Side-chain edits in a nanobody against a helix-hairpin-helix domain-containing protein

The target is a helix-hairpin-helix domain-containing protein, with the sequence: MMWVEFVKSRQGLAYFAGDIVKMDEENAKTLIDEGFVKPSQQPDESDLPIDLPARSALIKEGLISKDAVLAAKEVLTDIKGIGEKTAAEIIEILGK

The binder is a nanobody, numbered sequentially along its chain, which starts as: EVQLVESGGGLVQPGGSLRLSCAASGRNFIFYDMGWFRQAPGKGRELVASIVGRSGNTYYPDSVEGRFTISRDNAKRMVYLQMNSLRAEDTAVYYCAASESVGLPENMKYWGQGTQVTVSS

All structures and changes in binding described here are predicted, not measured.

In the first candidate, Y59->H in the binder is expected to lower affinity for the target. Y59, in CDR2, rests against target loop residues Q11 and G12, whereas the histidine variant cannot be placed reliably. The smaller, more polar ring may cover this loop less well. The parent sequence, meaning the best design so far, remains the starting one.

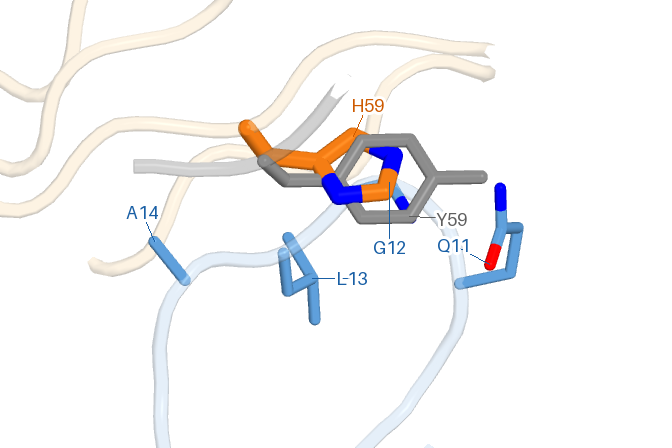
Y59->H beside target Q11, G12 and A14, with the old side chain gray, the new one orange and target residues blue. Dashes in these pictures mark polar contacts in a single prediction; the discussion ignores those that don't recur across predictions.

The predicted verdict on Y32->L/N57->T/Y59->W/L104->M is improved binding. In CDR2, T57 hydrogen-bonds to the backbone of target A14 and meets F16, both of which N57 only grazes, while the broader ring of W59 keeps target Q11 and G12 and adds A14. In CDR3, M104 retains target N27, T30 and L31 but gives up L13. Position 32, in CDR1, has no lasting contact either way. Fuller coverage around A14 is a plausible cause, although no single edit can be credited. All four enter the parent sequence.

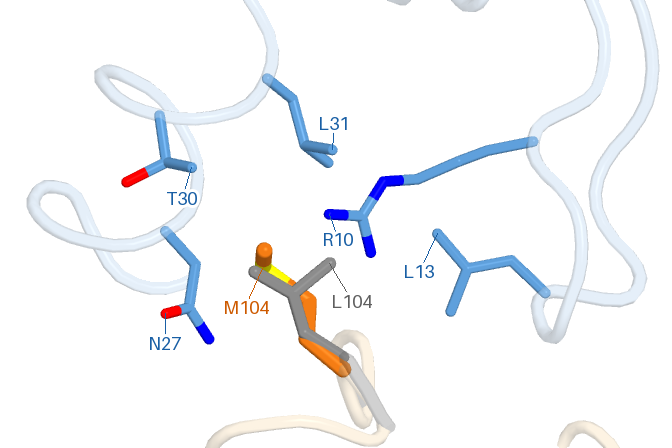
L104->M among target L13, N27, T30 and L31.

F29->L/F31->W/R54->K/E106->D, compared with the parent sequence, is predicted to reduce affinity sharply. In the parent, the binder's F29 backbone bonds to target D78, F31 lies against E61 and I79, R54 bonds to the E61 backbone, and E106 pairs with R10. The edits broadly conserve chemistry but alter size or reach. With no dependable model of the complex, the loss cannot be divided among them.

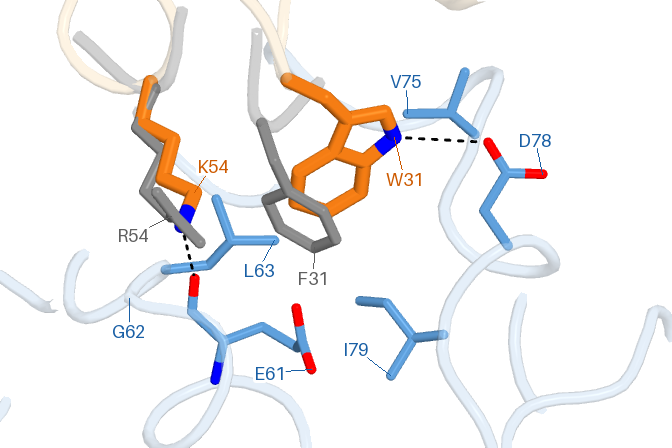
F31->W/R54->K near target E61, L63, D78 and I79.

F29->V/N107->Q is expected to lower affinity greatly. Binder F29 bonds to target D78 through its backbone, and N107 in CDR3 hydrogen-bonds to target N27. Branched valine might shift the CDR1 backbone, or the longer glutamine might overshoot its partner, but the candidate's placement is too uncertain to tell.

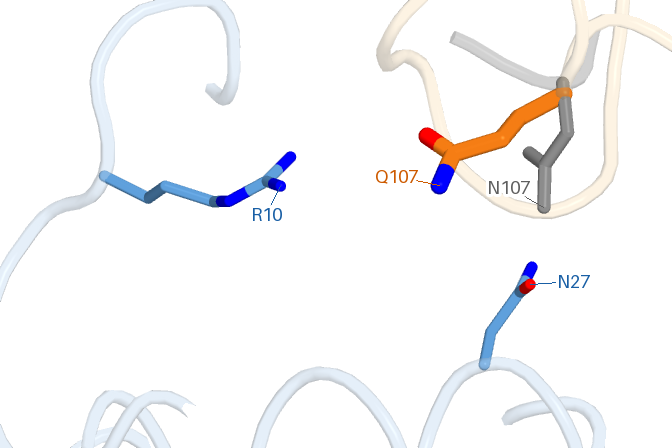
N107->Q, laid onto the parent's pose, with target R10 and N27.

For E106->R alone, the computed verdict is much weaker binding. This CDR3 glutamate forms a salt bridge with target R10, although it also lies near the like-charged E34. Arginine yields no settled binding mode, which suggests that pairing with R10 matters more than relieving repulsion from E34.

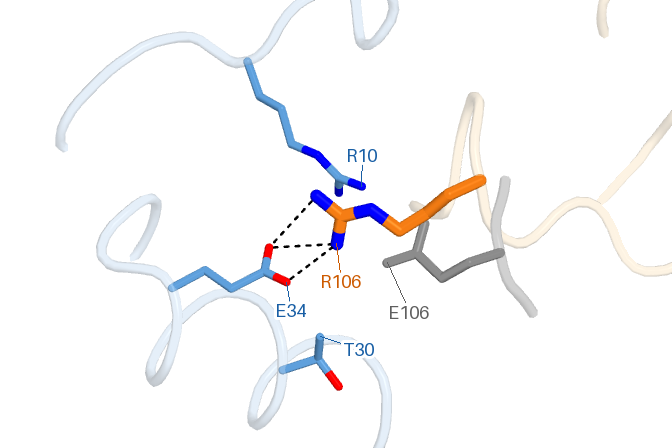
E106->R near target R10, T30 and E34.

I30->L, compared with the parent sequence, is predicted to enhance affinity. In CDR1, I30 touches target A72 and V75, whereas L30 lies against V75, D78 and I79 and keeps the backbone hydrogen bond to D78. Nearby, binder R27 gains a bond to the backbone of target T77, and binder F31 reaches D78. Moving the side-chain branch outward by one carbon seems to seat the loop better, and the edit is carried forward.

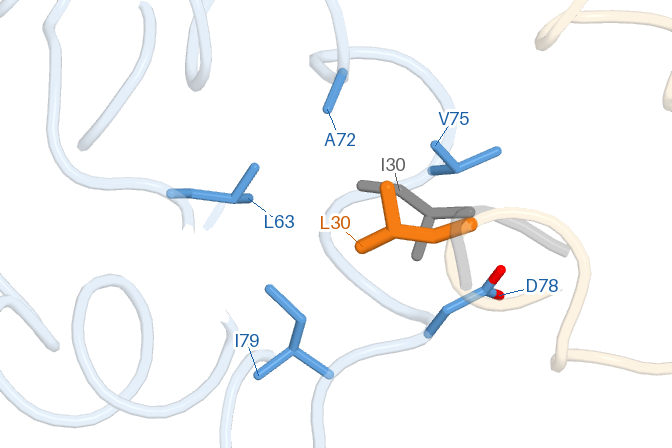
I30->L among target A72, V75, D78 and I79.

R54->I in the binder is expected to lower affinity. The CDR2 arginine makes a salt bridge with target E61 and a hydrogen bond to its backbone, which isoleucine exchanges for a nonpolar contact with target L63. In this background the exchange appears unfavorable, and the parent sequence stands.

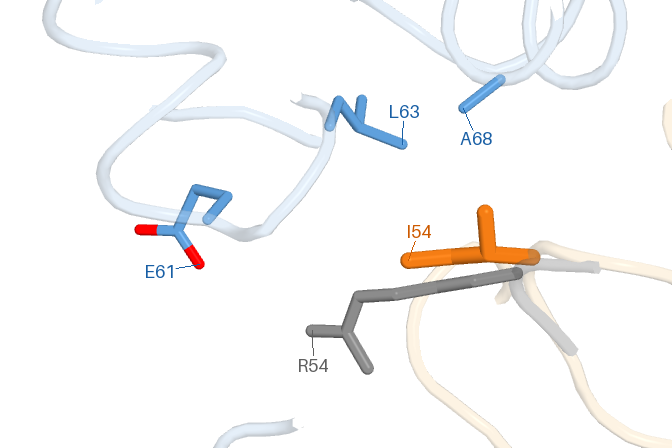
R54->I beside target E61 and L63.

The predicted verdict on N28->Y/L30->D/E106->D/N107->E is markedly worse binding. In the parent, binder N28 only brushes target D78, L30 sits against V75 and I79, and E106 and N107 engage R10 and N27. The candidate has no trustworthy pose. A carboxylate on the nonpolar patch is probably costly, but the other edits may contribute.

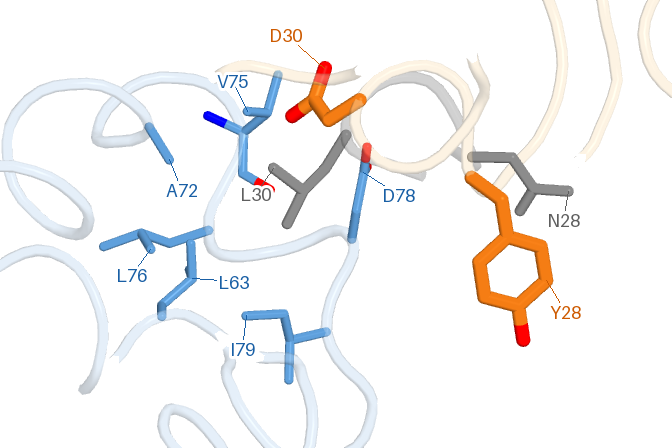
N28->Y/L30->D, laid onto the parent's pose, near target V75, D78 and I79.

T57->N/E106->D is predicted to reduce affinity relative to the parent sequence. Binder D106 keeps the salt bridge with target R10. N57 loses the hydrogen bond to target A14 and scarcely meets A14 or F16, and binder W59 also loses A14. Either a looser CDR2 or the shorter acid could be responsible.

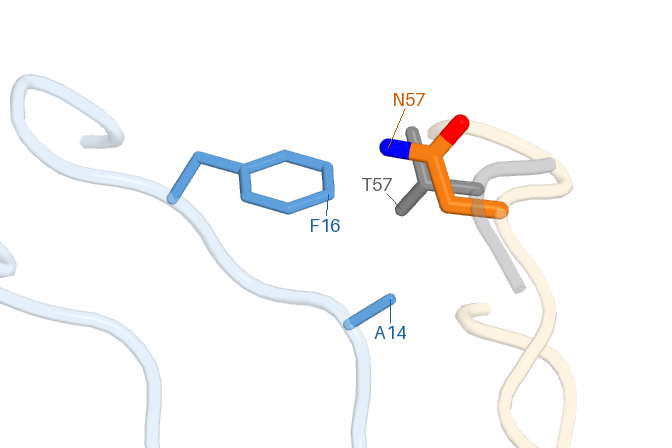
T57->N beside target A14 and F16.

M104->Y is expected to lower affinity substantially. The binder's methionine lies along target helix residues N27, T30 and L31, and the tyrosine variant finds no convincing fit. A rigid ring may be unable to follow a surface that accepts leucine and methionine.

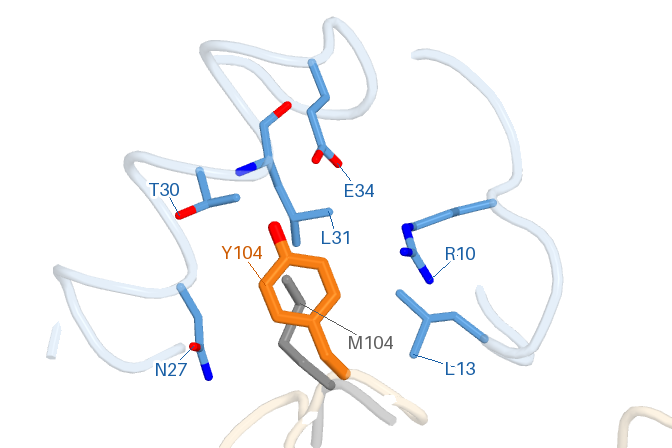
M104->Y near target N27, T30, L31 and E34.

For M104->W, the modelled verdict is again far weaker binding. The methionine's contacts with the target helix give way to an unresolved arrangement. Two aromatic replacements now suggest that room here is limited, and M104 stays.

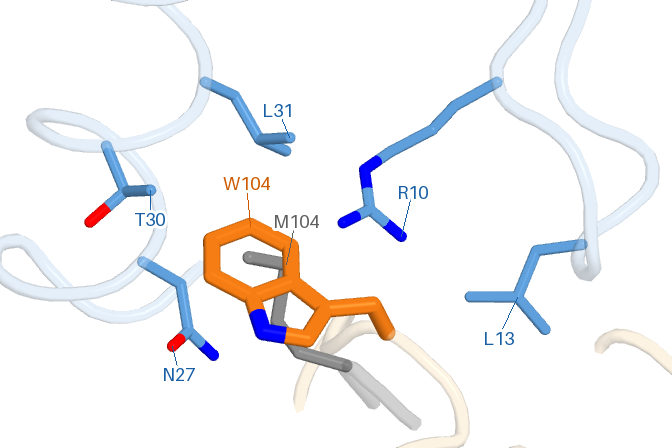
M104->W near target L13, N27, T30 and L31.

T57->I, compared with the parent sequence, is predicted to reduce affinity strongly. Isoleucine still touches target A14 and F16 but has no hydroxyl to bond with the A14 backbone. CDR1 also rearranges: binder L30 and F31 lose their contacts with target D78, while binder N28 gains a backbone bond to it. Position 57 may prefer a polar group, though the local change hardly explains so large a loss.

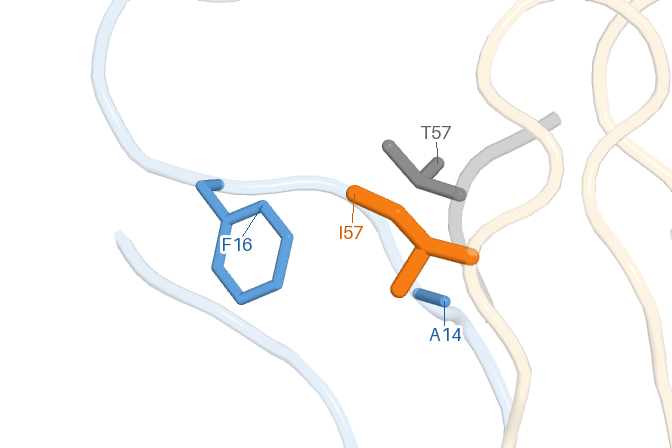
T57->I beside target A14 and F16.

L30->R/T58->S/S101->Y/G103->Y is expected to lower affinity severely. Binder T58, S101 and G103 only skim the target, so L30, against target V75, D78 and I79, is the one firm contact replaced. Losing its nonpolar fit is a likely cost, but two new rings could also crowd CDR3, and no reliable structure separates these possibilities.

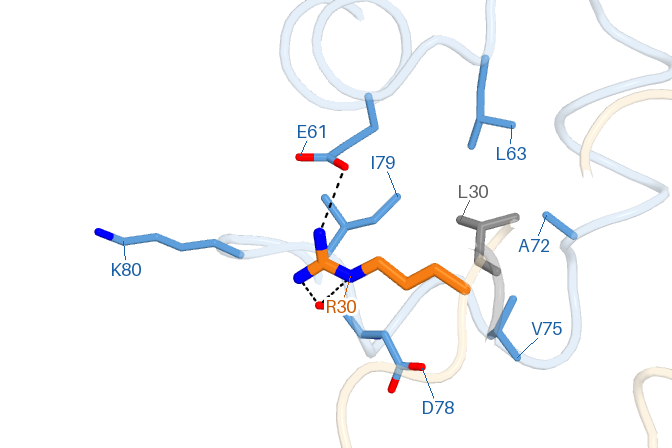
L30->R near target V75, D78 and I79.

The computed verdict on F31->P/G103->S is much worse binding. In the parent, binder F31 spans target E61, D78 and I79, and G103 lightly touches target L13. Proline removes the aromatic surface and constrains CDR1, while serine may restrict a turn in CDR3. Either could explain why no clear complex emerges.

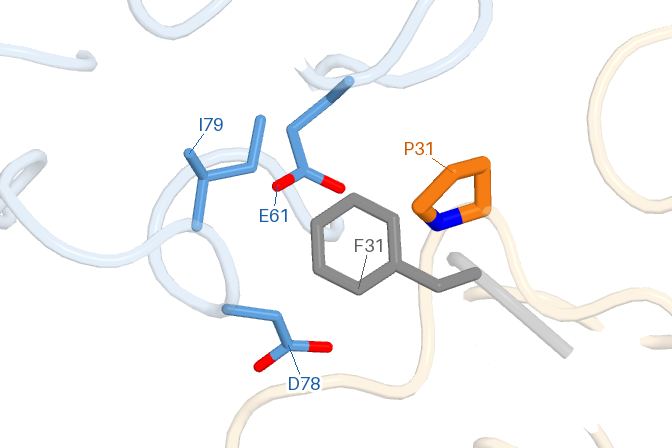
F31->P beside target E61, D78 and I79.

T58->I/V102->A/P105->R/N107->I is predicted to reduce affinity far below that of the parent sequence. Binder T58 is peripheral, but V102 nestles among target L13, Y15 and M23, P105 covers G12 and L13, and N107 bonds to N27. The edits shrink a hydrophobic contact, replace a rigid residue with a charged one and remove a polar partner. The resulting pose is uncertain, as is each edit's share.

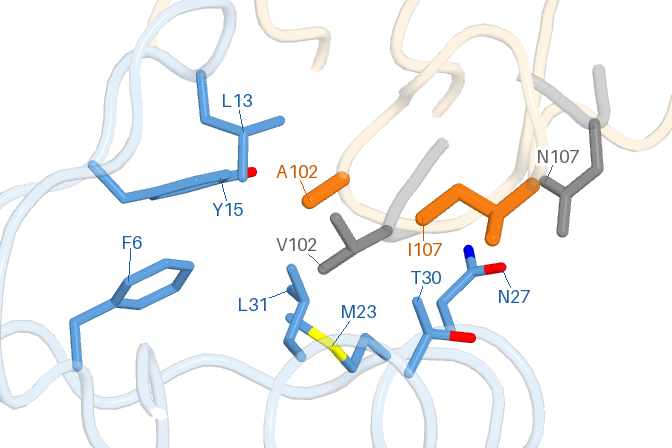
V102->A/N107->I near target L13, Y15, M23 and N27.

R54->I/T57->N in the binder is expected to raise affinity. I54 gives up the arginine's bonds to target E61 and only grazes E61 and L63. N57 lies against target A14 and F16 without the threonine's hydrogen bond. These contacts do not explain the gain. Each edit has already appeared in a losing candidate, R54->I alone and T57->N with E106->D, so their effects seem to depend on context. Both join the parent sequence.

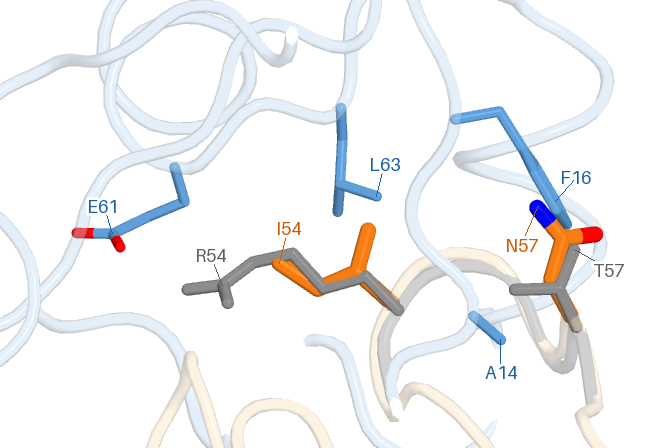
R54->I/T57->N with target A14, F16, E61 and L63.

For S101->R, the predicted verdict is improved binding. The short CDR3 serine barely reaches the target, whereas arginine extends along target M1 and K22, hydrogen-bonds to the backbones of K22 and E61, and forms a salt bridge with E61. These gains apparently outweigh the nearby positive charge of K22, and they give E61 a partner again after the loss of binder R54. The edit is retained.

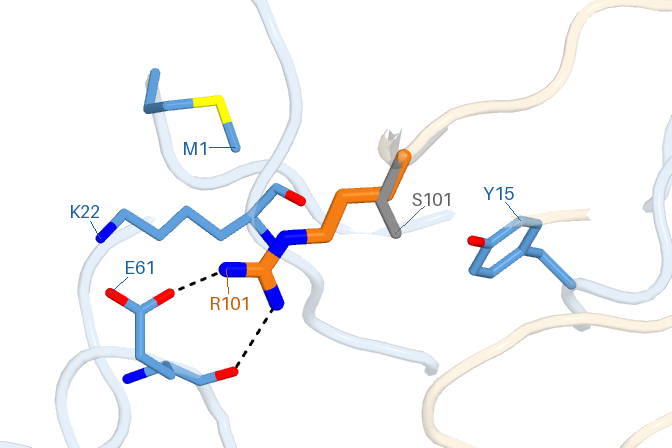
S101->R among target M1, Y15, K22 and E61.

L30->I/F31->V, compared with the parent sequence, is predicted to reduce affinity greatly. Binder I30 touches target L63, A72, V75 and I79 but loses D78 and the backbone bond to it. V31 keeps only a faint contact with target E61, where phenylalanine also covers D78 and I79. Both edits probably contribute, given the earlier preference for leucine and the lost ring.

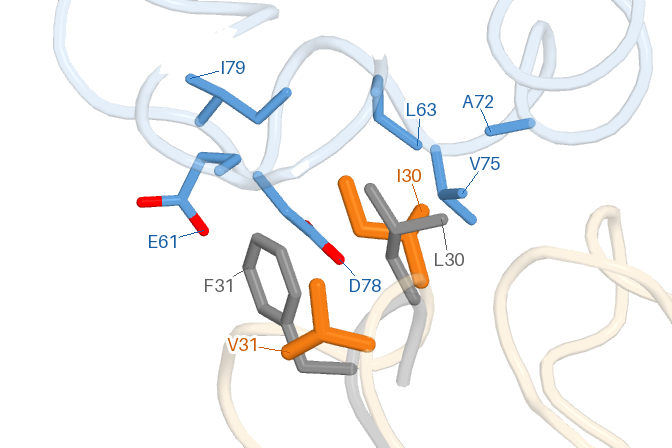
L30->I/F31->V near target E61, V75, D78 and I79.

D33->R is expected to lower affinity steeply. The CDR1 aspartate hydrogen-bonds to target Y15, and with arginine the binder can no longer be positioned with confidence. A long cation presumably cannot stand in for a short hydrogen-bond acceptor, so D33 remains.

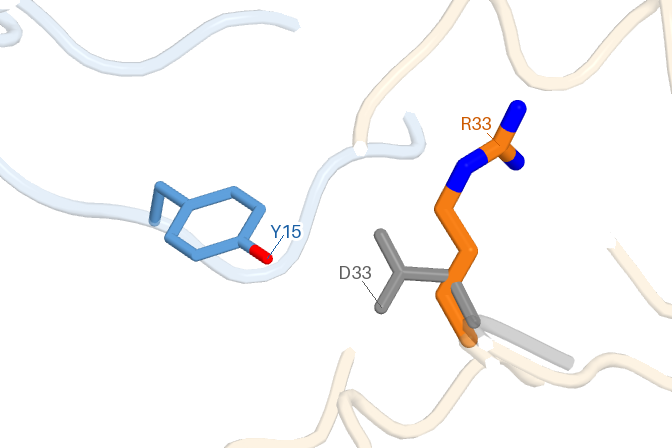
D33->R beside target Y15.

The best design carries I30->L/Y32->L/R54->I/Y59->W/S101->R/L104->M, with position 57 back at asparagine. Its interface is modelled with confidence, and it is predicted to bind far better than the starting design. Its sequence is: EVQLVESGGGLVQPGGSLRLSCAASGRNFLFLDMGWFRQAPGKGRELVASIVGISGNTWYPDSVEGRFTISRDNAKRMVYLQMNSLRAEDTAVYYCAASERVGMPENMKYWGQGTQVTVSS

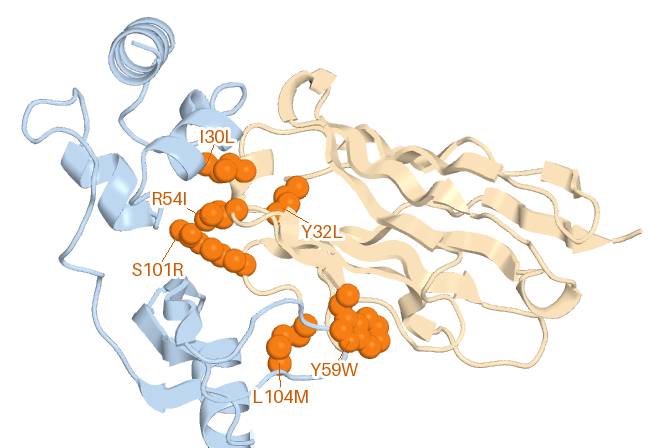
The final complex, with the target pale blue, the binder pale orange and side chains that differ from the start as orange spheres.

The predictions favor a binder that engages this target with all three CDRs. In CDR1, they favor leucine at 30 and phenylalanine at 31 over the patch formed by target V75, D78 and I79, with aspartate at 33 for target Y15. In CDR2, they favor a broad aromatic ring at 59 over target Q11, G12 and A14, and a small polar residue at 57, with isoleucine at 54 helping only alongside N57. Framework residues N74 and R77 bond to target A71 and D78, but their importance is untested.

In CDR3, the predictions favor arginine at 101 to reach target E61, a nonaromatic hydrophobic chain at 104 along target N27, T30 and L31, and glutamate at 106 for target R10. Binder V102, P105 and N107 supply further nonpolar contacts and a hydrogen bond, although none is tested alone. The clearest things to avoid are aromatic bulk at 104, arginine at 33 or 106, isoleucine at 57 and histidine at 59. Combined edits also argue, less directly, against charge at 30 and against replacing F31.